# Shaping an antibody interface on riboflavin synthase

The target, riboflavin synthase: MKRIGIADTTFARVDMARAAVSTIKKEASVQIVRYTVPGIKDLPVAAKRLLEEDDCDIVIALGMPGPADKDKMCAHEASSGLIMAQLMTNKHILEVFVHEDEAKDEKTLAWLAEKRTAEHALNALSLVFHPQTLTRLAGTGQRQGYEDAGPIEGGSAGYPGH

The starting antibody Fv: VH: EVQLVQSGAEVKKPGSSVKVSCKASGYTSPYMAIHWVRQAPGQGLEWIGEIQTGNGETNYNQKFKDRATLTVDKSTSTAYMELSSLRSEDTAVYYCARFIAFSADEDAEYIWGQGTLVTVSS VL: DIQMTQSPSSVSASVGDRVTITCKASQGIYNDLAWYQQKPGKSPKLLIYATGNRQSGVPSRFSDSGSGTDFTLTISSLQPEDFATYFCQQLRSDTLTFGGGTKVEIK

Here is the predicted structure of the unmutated complex.
């Protein structure tokens, strides 16, 4: 049975792990292993342990960095650590960071955090179970640009897709 | 709450086939697996195979690969296990099951159907 | 395929006894192991999954240990309702396999 690791933080103001779990439960038969840490700079070690010690096939790393410039610098450091953990383990870690200033109010922030988390949970399942689904969607602006990006229609008009 | 409800008991002759149904409440997800497991009287559990309900992809135990066929009807949320060329050794209770496990803060969703007795008698 | 070797095949025991059941995997399965209780005419009931994760409503007298290849289920003080057959199951490989079962009987 495939194993999905979820690394999250107590610093986050939304229970993003619950959104990931809810999405995965509707879509797949898997084992989910959760590891909660105090903050986003702890996520690289948590993800690495989930991949190596718990033998997860993939990790979803969840965070809600604060709005200050120092928080954005901490988020960059955490992202760099997560990239390093992927290269050290040769396994994917899907980073889902939602900064507190990405939304104008708490209701919108919660919705954005839950939506982005759900979309990346589906990406994690595609990577584990059927990566060819992602290949078929290449160039369509899915997932990462879903809110504002569709396919760039004018550029693709005479060019065959995959 | 997900529940798995199976078809009723069947009595079959050697050489025939049987098709057992397993209805799952409420979903047709692409990566959800329904597992099929049998238990002969007084014996252990034996895995037959699995089917992903969304795309119909199957994985069989090699022992059953030539005789077992797993299918799904998405419109009715029903999985089927068909076993052909029945022998007396195929007399067993046949289960469908769904497995989702979590770490320490939630119960696993290891859900079994009620079982279907298939009796193969000469 | 990962073979699961379960022992003993049966145990005769009295209420209050400590019962220990073992499963050995033919290769490493990390902690991808489940323990079941099954009573006659019933579906298997999950007790413990992924080593140490006891289901809600399962009494604390049921515990397990192990990782890798060697796993143990312990019933610390056997109760009348615990006379049943117990199975392990590995979920690590694409082919799921079960231990042969242990029947716990009244002595």
């Amino acid at each position: 049975m495939k194993r999905i690791g979820i690394a999250d933080t107590t610093f986050a103001r939304v229970d993003m792990a619950r959104a990931a779990v809810s999405t995965i439960k509707k879509e797949a038969s898997v084992q989910i292993v959760r590891y909660t840490v105090p903050g986003i700079k702890d996520l690289p070690v948590a993800a690495k342990r989930l991949l190596e010690e718990d033998d997860c096939d993939i990790v979803i790393a969840l965070g809600m960095p604060g709005p200050a410039d120092k928080d954005k610098m901490c988020a960059h450091e955490a992202s760099s650590g997560l990239i390093m953990a992927q290269l050290m383990t040769n396994k994917h870690i899907l980073e889902v960071f939602v900064h507190e200033d990405e939304a104008k109010d708490e209701k919108t922030l919660a919705w954005l955090a839950e939506k982005r988390t759900a979309e990346h949970a589906l990406n994690a399942l595609s990577l584990v179970f059927h990566p060819q689904t992602l290949t078929r969607l290449a160039g369509t602006g899915q997932r990462q640009g879903y809110e504002d990006a569709g396919p760039i229609e004018g550029g693709s008009a005479g060019y065959p897709g995959h | 709450e997900v529940q798995l409800v199976q078809s009723g008991a069947e009595v079959k002759k050697p050489g025939s086939s049987v098709k057992v149904s397993c209805k799952a409440s409420g979903y047709t997800s692409p990566y959800m697996a329904i597992h099929w497991v049998r238990q002969a009287p007084g014996q252990g559990l034996e895995w037959i195979g699995e089917i992903q309900t969304g795309n119909g992809e199957t994985n069989y135990n090699q022992k059953f690969k030539d005789r077992a066929t797993l299918t799904v009807d998405k419109s009715t949320s029903t999985a089927y296990m068909e076993l052909s060329s029945l022998r007396s050794e195929d007399t067993a209770v046949y289960y469908c099951a769904r497995f989702i496990a979590f770490s320490a803060d939630e119960d696993a969703e290891y859900i079994w159907g009620q079982g279907t007795l298939v009796t193969v008698s000469s | 395929d990962i073979q699961m070797t379960q022992s003993p095949s049966s145990v005769s025991a009295s209420v209050g006894d400590r019962v220990t059941i073992t499963c050995k995997a033919s290769q490493g399965i990390y902690n991808d192991l489940a323990w079941y209780q099954q009573k006659p005419g019933k579906s298997p009931k999950l007790l413990i999954y992924a080593t140490g994760n006891r289901q809600s409503g399962v009494p604390s007298r049921f515990s397990d240990s192990g990782s890798g290849t060697d796993f143990t289920l312990t019933i610390s003080s056997l109760q009348p309702e615990d006379f049943a057959t117990y199975f392990c199951q590995q979920l690590r490989s694409d082919t799921l396999t079960f231990g042969g079962g242990t029947k716990v009987e009244i002595k």

The site centers on the target's helix end at Lys25 to Glu27 and the loop and strand running on to Ile32. Phe129 and His130 lie on one flank, Arg3 and the acidic Glu53 to Asp55 on the other.

HC and LC mark the antibody's heavy and light chains, each numbered sequentially; unprefixed residues are the target's. All structures and binding changes here are predictions, not measurements. Each mutant is built on the baseline, the best design so far.

## Around the helix end

What does HC E57D + HC I100V do? HC Glu57 grazes His130, and HC Ile100 rests on Ser29. The pair is computed to be neutral, so the baseline stays. HC Asp57 has no lasting contact and HC Val100 only brushes the target, suggesting that neither original contact contributes much.

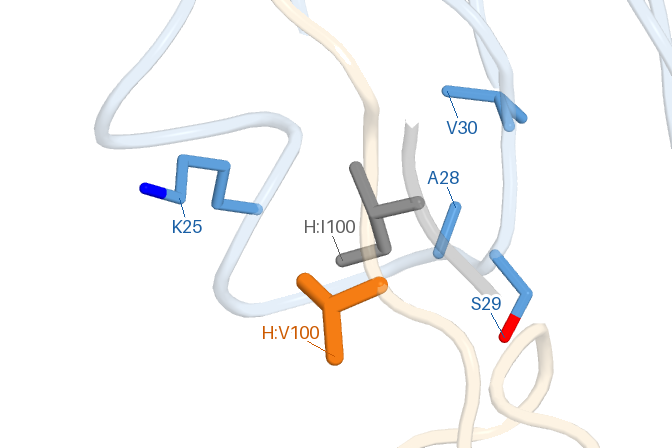
HC I100V near Lys25 and Ala28 to Val30, with the old side chain gray, the new one orange and the target blue. The close-ups each come from a single predicted structure, whose polar contacts are dashed; the description keeps to bonds found in a majority of the models.

How about HC S29G + LC Y30N? HC Ser29 hydrogen-bonds to the Lys26 backbone and touches Glu27, while LC Tyr30 lies against Asp55. This mutant is computed to be favorable and becomes the baseline. LC Asn30 bonds to the Glu53 backbone. HC Gly29 makes little contact, but its flexibility may help HC Tyr27 form a new hydrogen bond to Glu27.

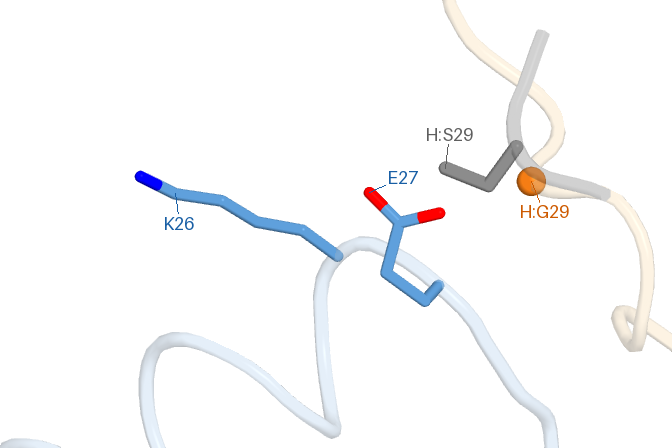
HC S29G beside Lys26 and Glu27.

What follows from HC E109A + LC R92K? The old residues form salt bridges with Lys25 and Asp55, respectively. Predicted binding hardly moves, and neither substitution is kept. LC Lys92 preserves its bridge, whereas HC Ala109 loses contact, so the HC Glu109 bridge looks dispensable.

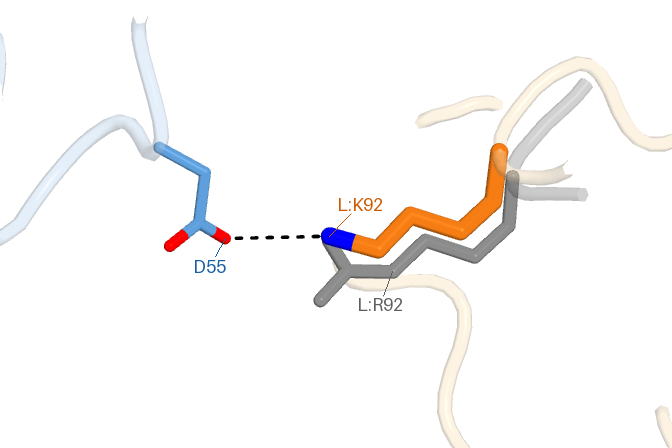
LC R92K at Asp55, with the old binder overlaid on the new pose.

And HC P30H + HC I100S? HC Pro30 sits against Glu27, and HC Ile100 now leans on Lys25. The change is computed to be strongly favorable, and both substitutions carry forward. HC His30 hydrogen-bonds to Glu27 through backbone and side chain, HC Ser100 meets Ser29, and HC Phe102 gains Ile24 and Val30. Replacing proline frees a backbone NH, and serine may let CDR-H3 settle closer, though their shares cannot be separated.

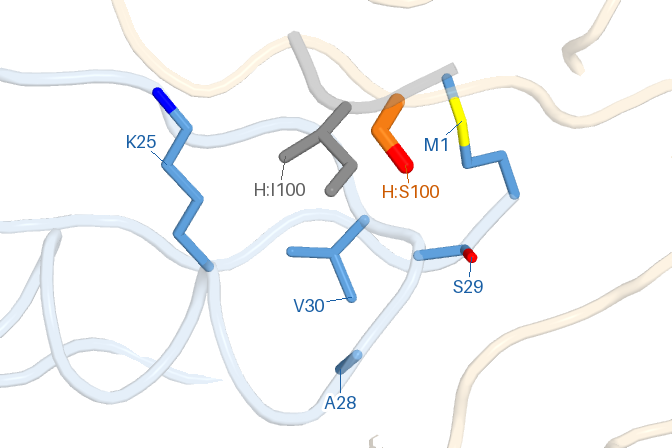
HC I100S among Met1, Lys25 and Ala28 to Val30.

## The strand and the loop before it

How does HC A101R + HC F102L fare? HC Ala101 pairs its backbone with Val30 and Ile32, while HC Phe102 nestles among Ile24, Lys25, Val30 and Ile32. The result is computed to be strongly unfavorable. Backbone pairing survives, but HC Arg101 approaches the similarly charged Arg3, and HC Leu102 misses Ile24 and Val30. Repulsion and thinner packing could both contribute.

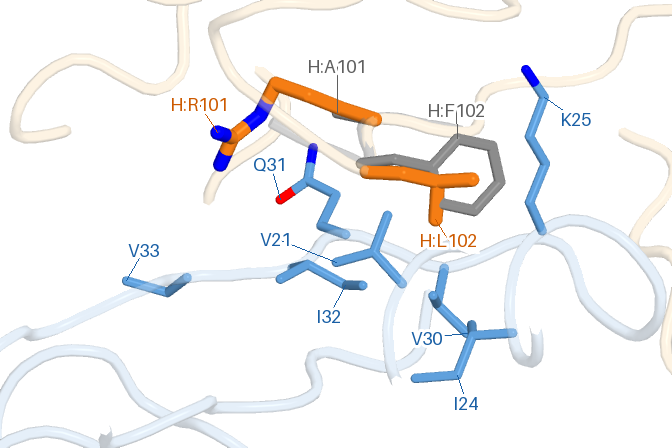
HC A101R + HC F102L near Ile24, Lys25 and Val30 to Val33.

What happens with HC M32E + HC S100T? HC Met32 touches Lys26 and Ala28, and HC Ser100 touches Ser29. The computed effect is very unfavorable. HC Glu32 gains a backbone bond to Glu27, but HC Thr100 only skims the target and HC Phe102 loses Ile24 and Val30. A carboxylate near Glu27 may be costly, as may threonine's extra methyl.

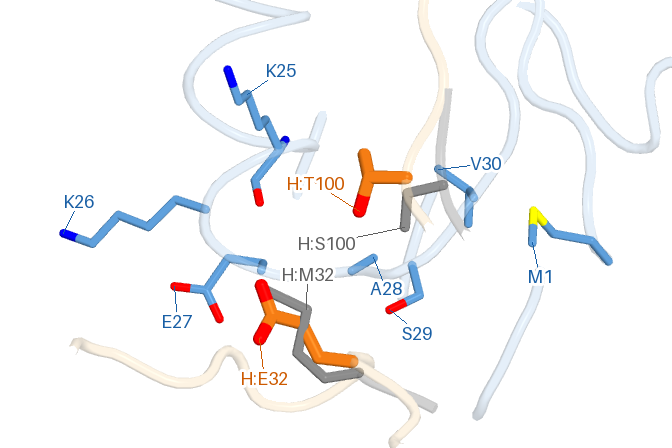
HC M32E + HC S100T along Lys25 to Val30.

Does HC G29S + HC F99M matter? Both old residues make faint contact, the glycine with Lys26 and Glu27, the phenylalanine with Met1, Ser29 and Val30. Together the substitutions are computed to be highly unfavorable. HC Ser29 meets Glu27, but HC His30 loses a bond there and HC Phe102 again sheds packing. Glycine may permit a loop shape that serine resists.

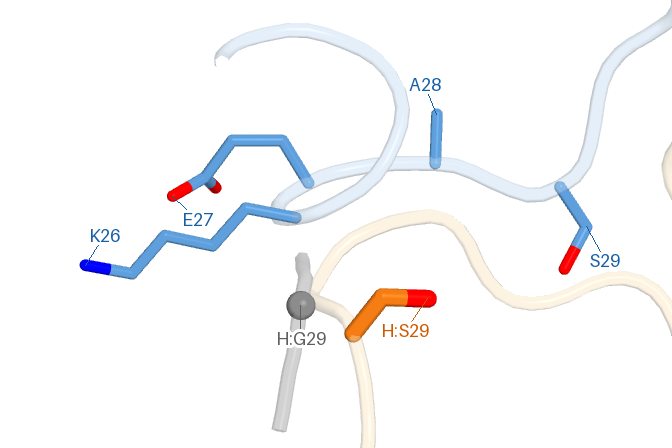
HC G29S next to Lys26 to Ser29.

## The acidic flank

Where does HC Q52L + HC Y110F + LC N30K lead? HC Gln52 rests on Phe129, HC Tyr110 grazes Met1, and LC Asn30 hydrogen-bonds to Glu53 and Asp55. The trio is computed to be strongly unfavorable. HC Leu52 still touches Phe129 and LC Lys30 still bonds to Glu53, while HC Phe110 loses contact. Reduced packing by HC Phe102 hints at an indirect cause.

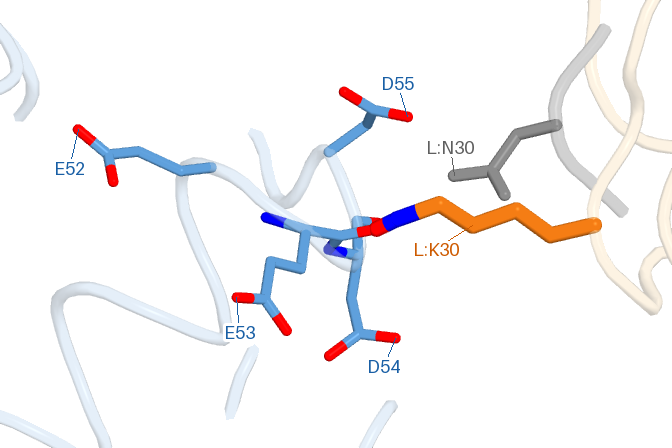
LC N30K facing Glu52 to Asp55.

What of HC Y110F + LC R92S? The tyrosine lightly touches Met1, and the arginine forms a salt bridge with Asp55. By a wide margin, the pair is computed to be unfavorable. Neither new residue holds a contact. The missing bridge is a plausible cause, although HC Y110F appears in both this mutant and the previous one, so its lost hydroxyl may matter too.

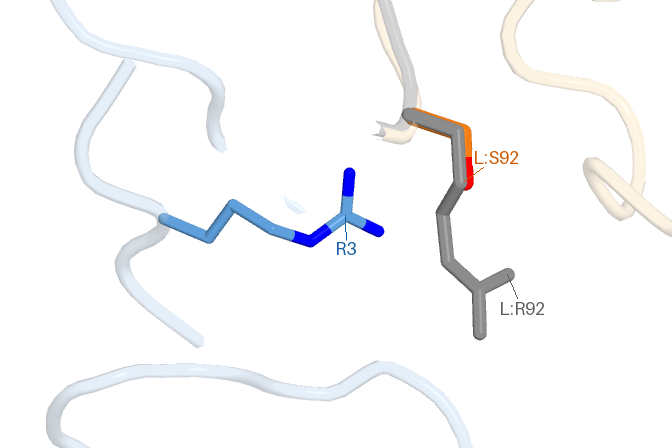
LC R92S near Arg3, with the old binder overlaid on the new pose.

## The heavy-chain loops at Lys25 to Ser29

What comes of HC Y27N + HC R98W? HC Tyr27 hydrogen-bonds to Ser29, and HC Arg98 brushes Lys25, Ala28 and Ser29. This mutant is computed to be unfavorable. HC Asn27 lies against Lys26 and HC Trp98 against Ser29, packing that perhaps fails to repay the lost hydrogen bond.

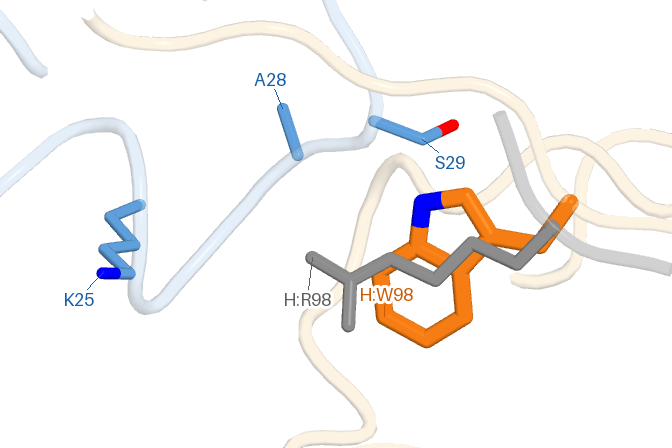
HC R98W beside Lys25, Ala28 and Ser29.

How does HC N55G + HC S100T + HC E109D compare? HC Asn55 skims Phe129 and His130, HC Ser100 contacts Ser29, and HC Glu109 pairs with Lys25. The combination is computed to be very unfavorable. HC Gly55 and HC Asp109 lose touch, and HC Thr100 again coincides with looser HC Phe102 packing. Since losing the HC Glu109 bridge was tolerated earlier, threonine is a likelier culprit than aspartate.

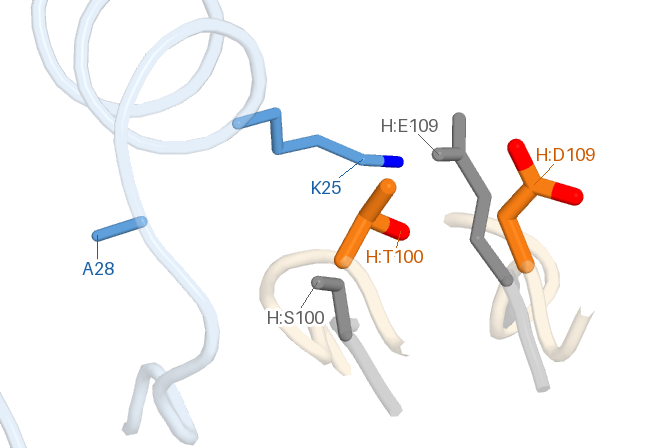
HC S100T + HC E109D near Lys25 and Ala28, with the old binder overlaid on the new pose.

What about HC H30K + HC Y31M + LC D32Q? HC His30 bonds to Glu27, and LC Asp32 forms a salt bridge with Arg3. HC Tyr31 pairs its backbone with Glu27 and Ser29 while touching Ala28, Leu125, Phe129 and His130. The outcome is computed to be strongly unfavorable. No reliable pose emerges, so the new contacts are unknown; disturbing several anchors at once may be the reason.

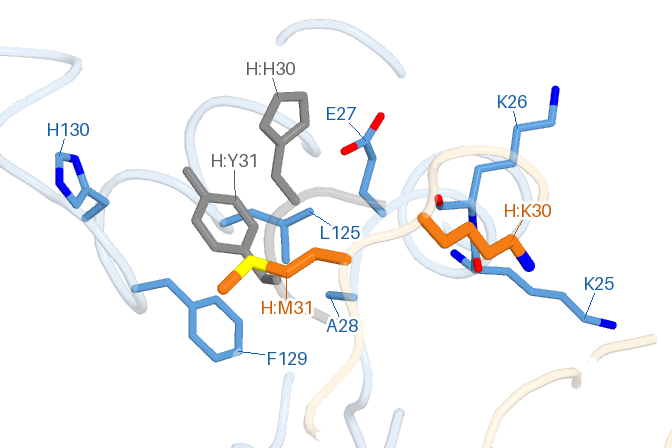
HC H30K + HC Y31M near Glu27, Leu125, Phe129 and His130, with the mutant overlaid on the baseline pose.

## The base of CDR-H3 and the flanks

Does HC R98E + LC N30Y shift anything? HC Arg98 has only glancing contacts, while LC Asn30 bonds to Glu53 and Asp55. The pair is computed to be about neutral, leaving the baseline in place. HC Glu98 gains a hydrogen bond to Ser29, and LC Tyr30 trades its bonds for packing against Asp55. Gains and losses may cancel.

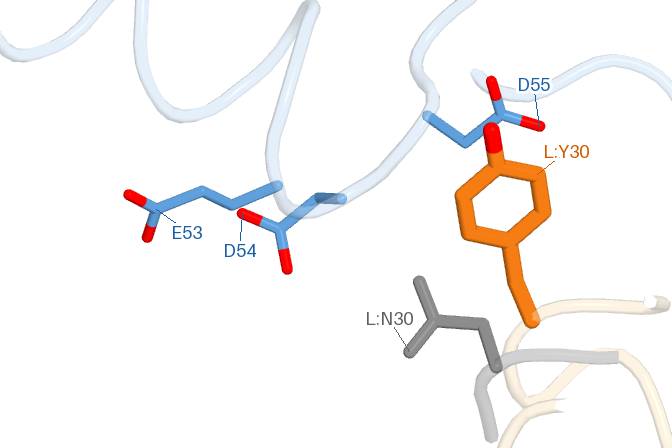
LC N30Y beside Glu53, Asp54 and Asp55.

What does HC G54V + HC F99P + LC N30K bring? HC Gly54 has no stable contact, HC Phe99 grazes Met1, Ser29 and Val30, and LC Asn30 bonds to Glu53 and Asp55. The set is computed to be favorable and becomes the baseline. HC Val54 covers Phe129 and His130, the HC Pro99 backbone bonds to Ser29, and LC Lys30 keeps the Glu53 bond while adding a salt bridge to Asp54. Backbone pairing with Val30 and Ile32 passes from HC Ala101 to HC Phe102. Any of these could help, and LC Lys30, present in an earlier unfavorable mutant, cannot take the credit alone.

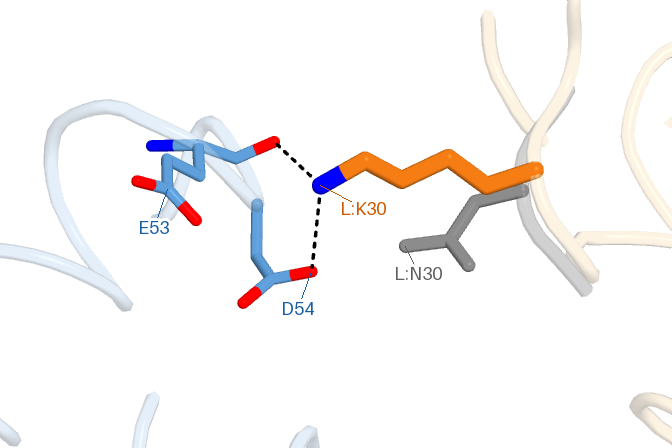
LC N30K at Glu53 and Asp54, with the old binder overlaid on the new pose.

How does HC P99I + HC S100N turn out? The proline's backbone bonds to Ser29, and the serine now rests on Lys25. This pair is computed to be strongly unfavorable and is dropped. HC Ile99 touches Met1 and HC Asn100 bonds to the backbones of Lys25, Ala28 and Val30, but HC Met32 loses Glu27 and Ala28. The new bonds seem to come at CDR-H1's expense.

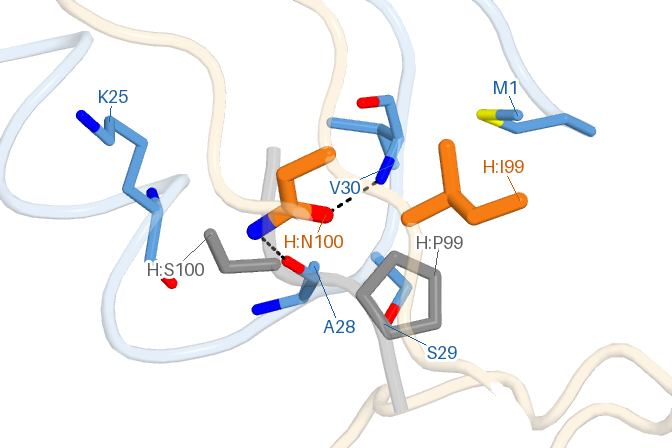
HC P99I + HC S100N among Met1, Lys25 and Ala28 to Val30.

## The whole interface

The best design carries HC S29G + HC P30H + HC G54V + HC F99P + HC I100S + LC Y30K, and its binding is computed to be far more favorable than the start's.

Its sequence: VH: EVQLVQSGAEVKKPGSSVKVSCKASGYTGHYMAIHWVRQAPGQGLEWIGEIQTVNGETNYNQKFKDRATLTVDKSTSTAYMELSSLRSEDTAVYYCARPSAFSADEDAEYIWGQGTLVTVSS VL: DIQMTQSPSSVSASVGDRVTITCKASQGIKNDLAWYQQKPGKSPKLLIYATGNRQSGVPSRFSDSGSGTDFTLTISSLQPEDFATYFCQQLRSDTLTFGGGTKVEIK

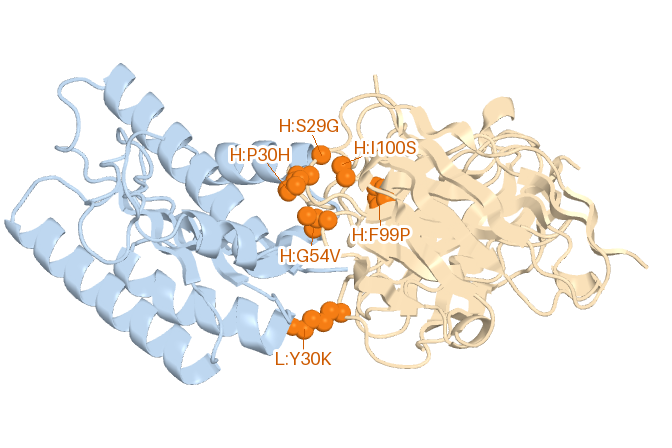
The final complex, with the target pale blue, the binder pale orange and side chains that differ from the start as orange spheres.

Because substitutions came in groups, single-position preferences are inferences. At the helix end, the predictions favor flexible HC Gly29, hydrogen-bonding HC His30, aromatic HC Tyr31 and nonpolar HC Met32, with a small hydrophobe at HC 54 facing Phe129. Along the loop and strand, they favor proline at HC 99, compact serine and alanine at HC 100 and 101, and an aromatic ring at HC 102. On the light chain they favor complementary charges: LC Asp32 for Arg3, arginine or lysine at LC 92 for Asp55 and, less certainly, LC Lys30 for Asp54.

They weigh against threonine or asparagine at HC 100, a positive charge at HC 101, an acid at HC 32, and removing the hydroxyl of HC Tyr110.